The target is the Nudix hydrolase domain of ADP-ribose pyrophosphatase from Mycobacterium tuberculosis.

Target sequence: EHFGAVAIVAMDDNGNIPMVYQYRHTYGRRLWELPAGLLDVAGEPPHLTAARELREEVGLQASTWQVLVDLDTAPGFSDESVRVYLATGLREVGRPEAHHEEADMTMGWYPIAEAARRVLRGEIVNSIAIAG

Starting minibinder, 94 residues: SNASRMLNSIKRFLKKLKSVLKKLNVKASMPAILGLVILIVAMVFPSYNGLKKELLKMMDESDEQFEKDLRKLLKKFFGEDKEKEIEEIIEVLR

In silico complex, binder last:
Amino acid sequence: EHFGAVAIVAMDDNGNIPMVYQYRHTYGRRLWELPAGLLDVAGEPPHLTAARELREEVGLQASTWQVLVDLDTAPGFSDESVRVYLATGLREVGRPEAHHEEADMTMGWYPIAEAARRVLRGEIVNSIAIAG
Amino acid sequence: SNASRMLNSIKRFLKKLKSVLKKLNVKASMPAILGLVILIVAMVFPSYNGLKKELLKMMDESDEQFEKDLRKLLKKFFGEDKEKEIEEIIEVLR
Repeated sequence: EHFGAVAIVAMDDNGNIPMVYQYRHTYGRRLWELPAGLLDVAGEPPHLTAARELREEVGLQASTWQVLVDLDTAPGFSDESVRVYLATGLREVGRPEAHHEEADMTMGWYPIAEAARRVLRGEIVNSIAIAG
Repeated sequence: SNASRMLNSIKRFLKKLKSVLKKLNVKASMPAILGLVILIVAMVFPSYNGLKKELLKMMDESDEQFEKDLRKLLKKFFGEDKEKEIEEIIEVLR
């Protein structure tokens, strides 16, 4: 079973992006990540999945969406893909009430450089566990 | 080749990200811009985790030192025969 995914770089007018800090059972610890989701709803266009995940995870809507990149594996090896969106013109709308109880997730806003460092720092700590 | 396709994907991603940052009047260092791009690439292709690890060691370098180390890193990772593609990436970052 193969699913595609979306990830969202939501950027405000100052170049800050929201990140989520949440527990990952695979690693047994919390990690900073971009808002993201699987394309697991049949017939849902990827941009609608991305908009839904942005609201559910960080409580935002965006007026402008564009594809930054589509990342595919090499031909002949996999049909898995990730579409990365840039979302701008952000408006805080609050997370849906059913998702307010996600106590294991913290949100933060960071300049792009700090966001990258936080994710890269987390990946480096987890590289030993991935290799094991 | 797979290396050329990935380098071209990285270049296109960097161009679009820089264009957006310019429109928003956002300043970001070479390591920050490339760091985000490589993070996303390695999320999809775990074989690039070594690239992520080396890039993190370089995140606090000056742009001049970063450029020198980036050439070495990309040649090591993608091949000495990819110098043209690597220079194009560096030019985009400038």

All structures and binding effects here are computed rather than measured.

Trial 1 compares Arg5→Met, in the binder's first helix, with the starting design, and computed binding is flat. Arg5 only grazes the target's Ala74 and Pro75, and Met5 finds no lasting partner, so the charge seems to contribute little. The starting design remains the running best.

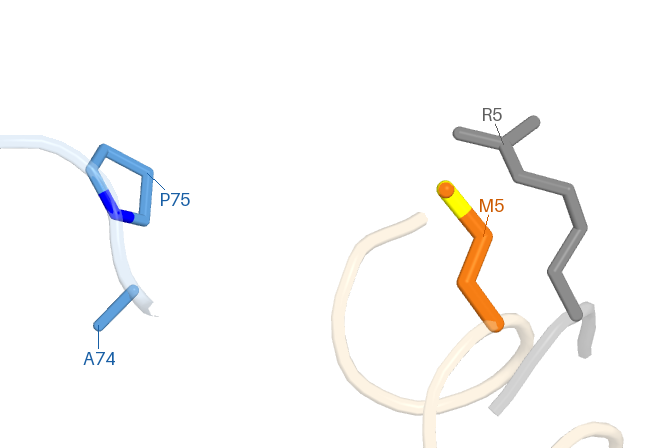
Arg5→Met near target Ala74 and Pro75, with the old side chain in gray, the new one in orange and the target's residues in blue. In every panel, a dashed line is a polar contact in that particular model; only those that persist from model to model count as bonds in the text.

If Val20→Ser is applied further along helix 1, as in trial 2, binding is predicted to stay level. Val20 rests against the target's Leu86, whereas serine hydrogen bonds to the target's Gln66. The polar contact may make up for the lost hydrophobic one. The mutation is not kept.

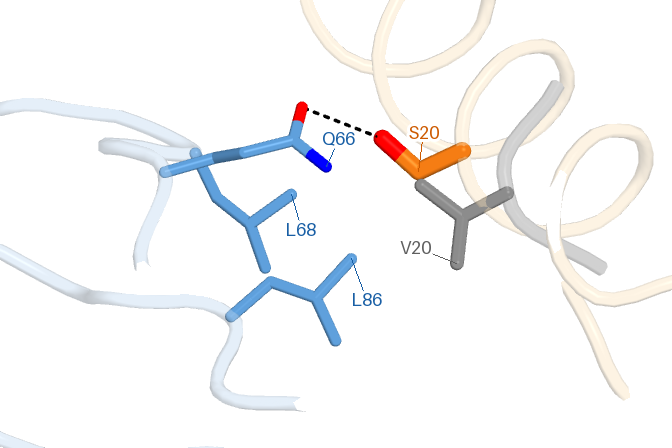
Val20→Ser with target Gln66, Leu68 and Leu86.

The binder with Asn2→Leu/Val44→Ile, trial 3, is modelled as comparable to the running best. At the start of helix 1, Asn2 skims the target's Ala74, while Leu2 packs against its Pro75. In helix 2, Ile44 keeps valine's contact with target Leu71 but trades Val82 for Thr73. The binder shifts on the target, apparently rearranging its packing for no net benefit, and neither mutation is carried forward.

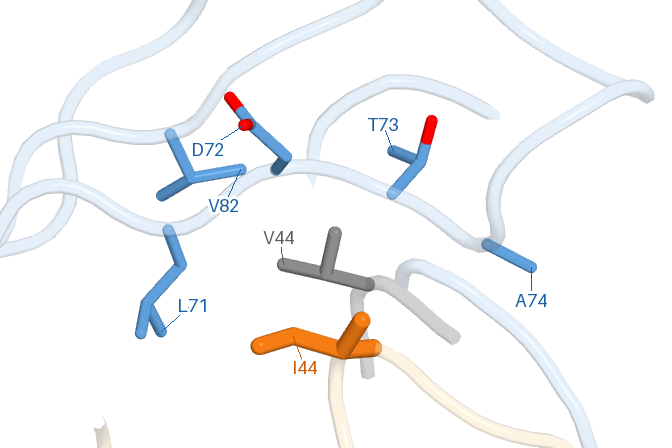
Val44→Ile among target Leu71, Asp72, Thr73, Ala74 and Val82.

In terms of predicted binding, trial 4's Asn2→Phe is neither a gain nor a loss. The ring only brushes the target's Thr73 and Ser78. The pose moves, giving binder Met6 a backbone hydrogen bond to target Thr73 but breaking the salt bridge between binder Asp60 and target Arg117. Neither hydrophobic replacement has paid off, and Asn2 stays.

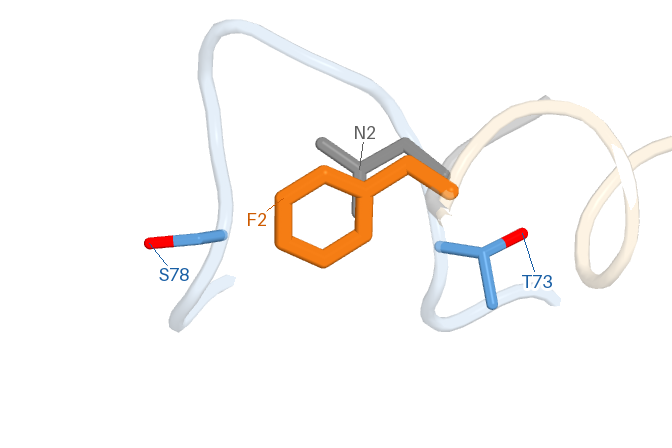
Asn2→Phe near target Thr73 and Ser78, with the old binder laid onto the new pose.

Set against the running best in trial 5, Lys52→Val in helix 3 computes as neutral for binding. Lysine's long aliphatic stem can act as a hydrophobic surface, and here the residue lies against target Leu120, which the shorter valine hardly reaches. New contacts elsewhere, including binder Phe13 with target Val84, may compensate. Lys52 is retained.

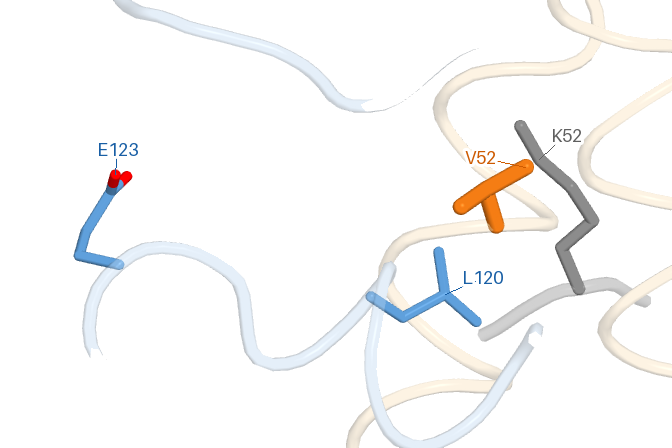
Lys52→Val beside target Leu120 and Glu123.

If the binder takes Val26→Ser, in the loop after helix 1, binding is expected to hold steady. In this sixth trial, valine's faint contact with the target's Asn14 and Gly15 disappears and the pose shifts. There was probably little to lose at this position, and the running best is unchanged.

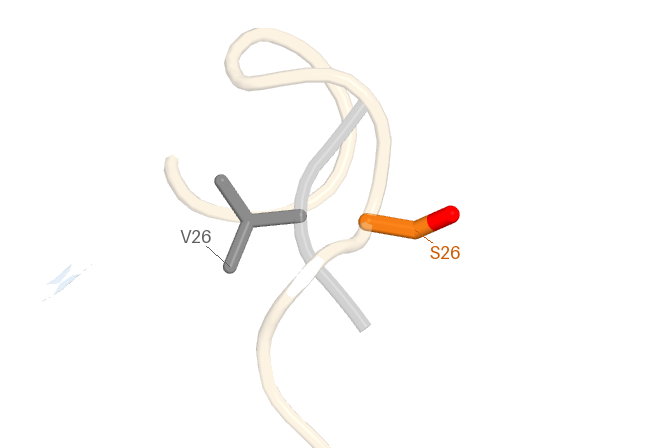
Val26→Ser, with the old binder superimposed on the new pose and no target residue close enough to draw.

With Phe13→Met in helix 1, trial 7's binder is predicted to be a far stronger hit than the running best. Both side chains sit on Leu68 and Val69 in a target strand, so the partners alone don't explain the difference. A plausible reading is that flexible methionine fits this surface better than a rigid ring and lets its neighbours settle. Binder Leu17 now meets target Leu86, binder Val26 meets target Asn14, and binder Leu39 meets target Leu34. This becomes the running best.

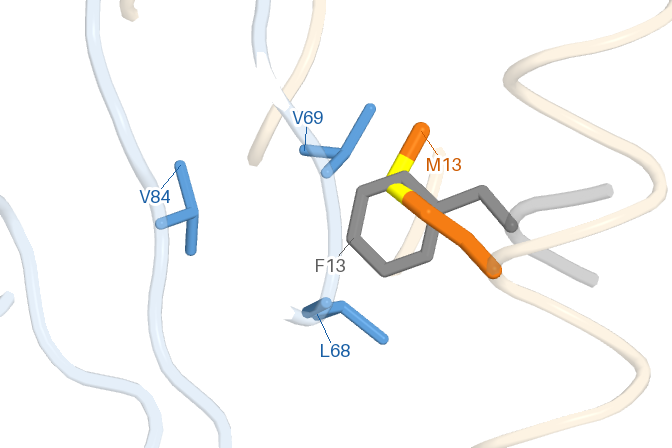
Phe13→Met with target Leu68, Val69 and Val84.

For modelled binding, Ile33→Arg/Leu55→Val in trial 8 is no better or worse than the running best. Ile33 in helix 2 has only a glancing contact with target Ile112, and Leu55 in helix 3 leans on target Leu120. Neither replacement holds a contact. A new salt bridge from binder Arg5 to target Asp72 may offset the lost packing, and the pair is dropped.

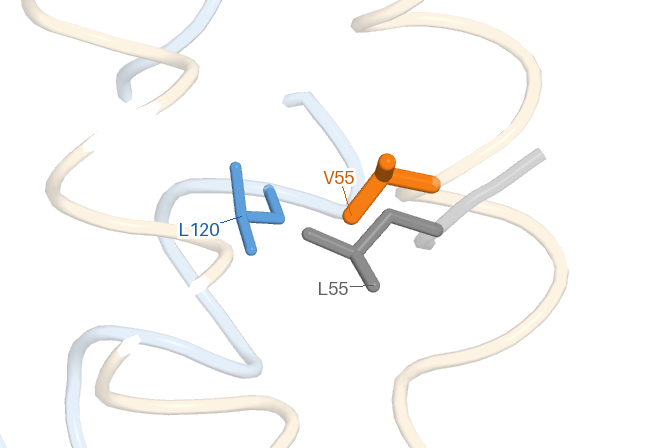
Leu55→Val next to target Leu120.

Trial 9 weighs Leu39→Val/Ile40→Leu, both in helix 2, against the running best, and the computed effect on binding is negative. Leu39 touches the target's Leu34 and Val119, and valine loses both. Leu40 keeps isoleucine's target partners, Val9 and Val84, and adds Leu34. The pose shifts, and binder Ala32 and Leu36 come off target Ala113 and Ile112. Altered branching may reseat the whole helix, but the blame can't be assigned to either mutation alone. Both are discarded.

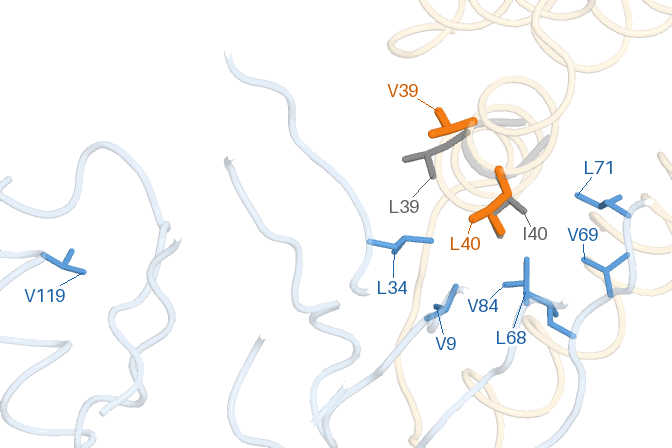
Leu39→Val/Ile40→Leu with surrounding target residues, including Val9, Leu34, Val84 and Val119.

If Lys16→Arg/Phe45→Gln is applied, as in trial 10, predicted binding goes up slightly. Lys16 in helix 1 lies along target Leu68 and hydrogen bonds to the backbone of target Val67. Arginine, whose guanidinium group offers several donors, keeps both contacts and also bonds to the Leu68 backbone. In the loop after helix 2, Phe45 covers the target's Leu71, Asp72 and Thr73, whereas Gln45 hydrogen bonds to the Asp72 backbone and touches Thr73 and Pro75. Each mutation adds a bond to the target's main chain, so either could be responsible. Both join Met13 in the running best.

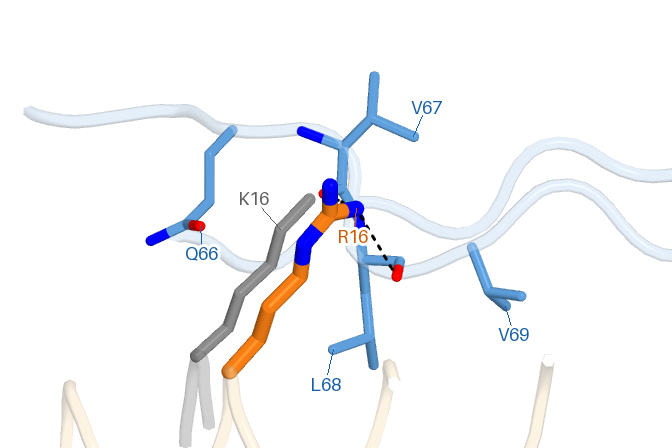
Lys16→Arg alongside target Gln66, Val67, Leu68 and Val69.

The binder with Met13→Phe/Gln45→Leu, trial 11, is modelled as a far weaker hit than the running best. Phe13 still contacts target Leu68 and Val69, but the pose moves, and binder Arg16 loses its bond to the Leu68 backbone while binder Leu17 leaves target Leu86. Leu45 has no polar side chain to bond with target Asp72 and makes no stable contact. Trial 7 suggests that the ring accounts for much of the drop, though Leu45 may add to it. Met13 and Gln45 stay.

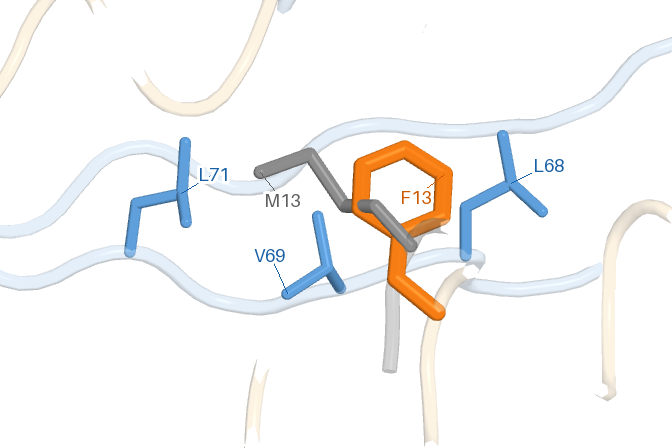
Met13→Phe with target Leu68, Val69 and Leu71.

As far as predicted binding goes, trial 12's Pro31→Lys/Asn49→Arg is level with the running best. Neither original residue has a regular partner. Lys31 in helix 2 just reaches target Ala116, and Arg49 in helix 3 lies against target Tyr27. Meanwhile binder Ile40 loses the target's Val9 and Val84, which may cancel any benefit. Neither mutation is adopted.

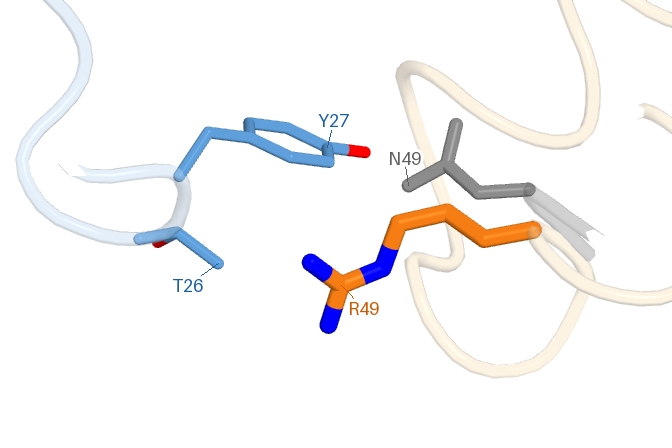
Asn49→Arg near target Thr26 and Tyr27.

Computed against the running best, Arg16→Gln/Leu17→Tyr in trial 13 is strongly negative for binding. Gln16 keeps the packing and backbone bond with target Leu68, but swaps the Val67 backbone bond for one to Gln66. Leu17 sits on the target's Leu68 and Leu86, while the bulkier tyrosine reaches to Met11 and Ile112. In the shifted pose, those two target residues lose their contacts with binder Leu24 and Leu21. Tyrosine may be displacing its own helix 1 neighbours, although no variant separates it from Gln16. The pair is rejected.

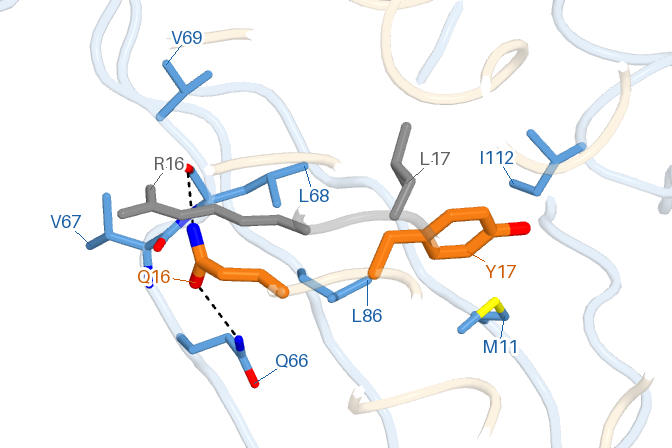
Arg16→Gln/Leu17→Tyr with target residues including Met11, Gln66, Val67, Leu68, Leu86 and Ile112.

If Val20→Ala/Gly50→Glu goes into the binder, as in trial 14, binding is expected to dip slightly. Alanine scarcely reaches target Leu86, valine's partner, and position 50 in helix 3 has no steady contact either way. Binder Leu17 also loses Leu86, and binder Leu21 loses target Ile112. Helix 1 packing may be thinning without the hydrogen bond that serine offered in trial 2, but an effect of Glu50 can't be excluded. The running best stands.

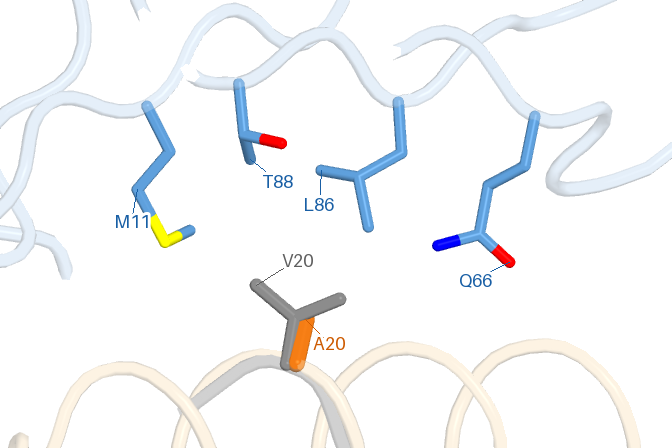
Val20→Ala with target Met11, Gln66, Leu86 and Thr88.

Trial 15's binder, with Ser47→Gln in the loop after helix 2, is a comparable hit by prediction. Neither side chain engages the target. Backbone hydrogen bonds appear between binder Met43 and the target's Asn126 and Ser127 without changing the outcome, so Ser47 remains.

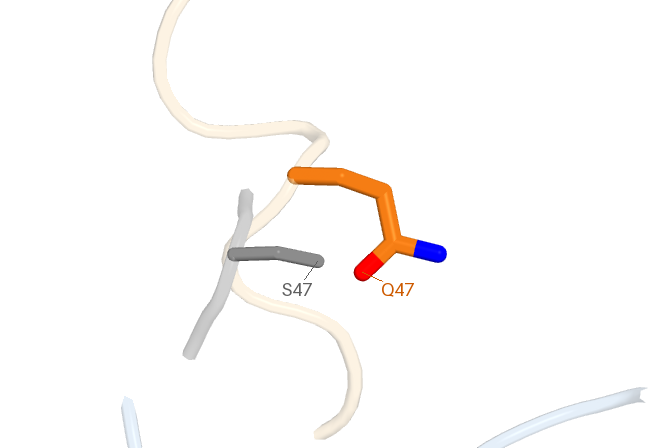
Ser47→Gln, with no target residue near enough to be drawn.

In terms of computed binding, Ser9→Thr in trial 16 is neither a step forward nor a step back. This helix 1 serine lightly touches the target's Val69, Asp70 and Leu71, and threonine, despite its extra methyl group, only grazes Val69 and Leu71. The running best does not change.

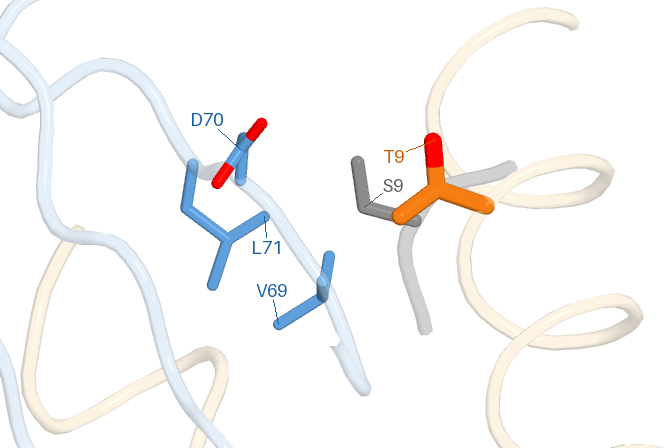
Ser9→Thr beside target Val69, Asp70 and Leu71.

Trial 17 sets Ser9→Thr/Leu39→Gly against the running best, and the computed effect on binding is positive. Thr9 again brushes target Val69 and Leu71. In helix 2, Leu39 by now rests on target Tyr110, whereas glycine only skims target Val119 and Leu120. Binder Leu36 trades target Ile17 for Ala116, binder Pro46 gains target Ile124, and binder Lys52 bonds to the backbone of target Gly122.

Since Thr9 alone is neutral, the gain points to Gly39, by itself or together with Thr9. Removing the side chain may let this part of the binder settle closer to the target. Smaller is not automatically better, since Val39 belongs to the losing pair in trial 9, though valine keeps a branched side chain and comes with another mutation there. Both Thr9 and Gly39 are kept.

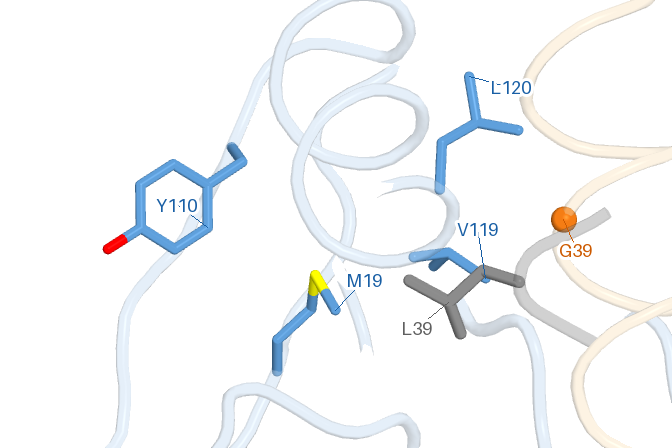
Leu39→Gly among target Met19, Tyr110, Val119 and Leu120.

The best design overall carries Ser9→Thr/Phe13→Met/Lys16→Arg/Leu39→Gly/Phe45→Gln. It is predicted to bind far better than the start, and its interface is modelled with confidence.

Final sequence: SNASRMLNTIKRMLKRLKSVLKKLNVKASMPAILGLVIGIVAMVQPSYNGLKKELLKMMDESDEQFEKDLRKLLKKFFGEDKEKEIEEIIEVLR

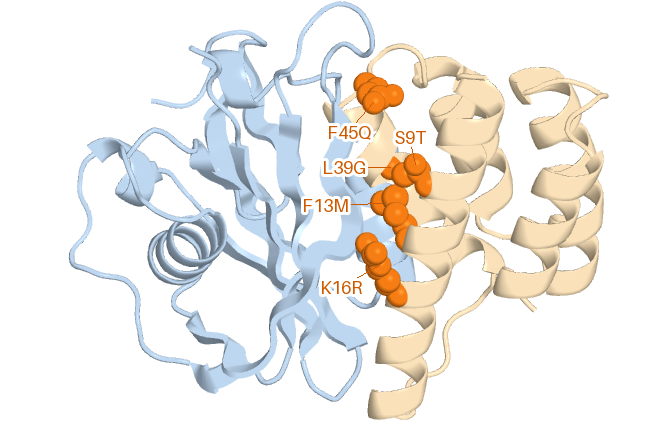
The whole final complex, with the target in pale blue, the binder in pale orange and the side chains that differ from the start as orange spheres.

For this target, the predictions favor a broad, mostly aliphatic face with a few polar anchors. The clearest preference is for methionine over phenylalanine at binder position 13, against target Leu68 and Val69. Along the same helix, Val20, Leu21 and Leu24 cover the target's Leu86, Ile112 and Met11. In helix 2, Ala32 and Leu36 meet the target helix at Ile112, Ala113 and Ala116, while Ile40, Met43 and Val44 supply hydrophobic contacts to target Val84, Leu34, Leu71 and Val82. Glycine is favored at binder position 39, at least alongside Thr9. In helix 3, Lys52, Leu56 and Met59 gather around target Leu120, and Asp60 pairs with target Arg117.

The predictions also lean slightly toward Arg16 and Gln45 as a pair, both hydrogen bond donors that reach the target's backbone. What they disfavor is phenylalanine at binder position 13, the combinations Gln16/Tyr17 and Val39/Leu40 and, mildly, Ala20/Glu50. The mutations tried at fringe binder positions such as 2, 5, 31 and 47 leave predicted binding about where it was, so the fit of the central side chains deserves attention first.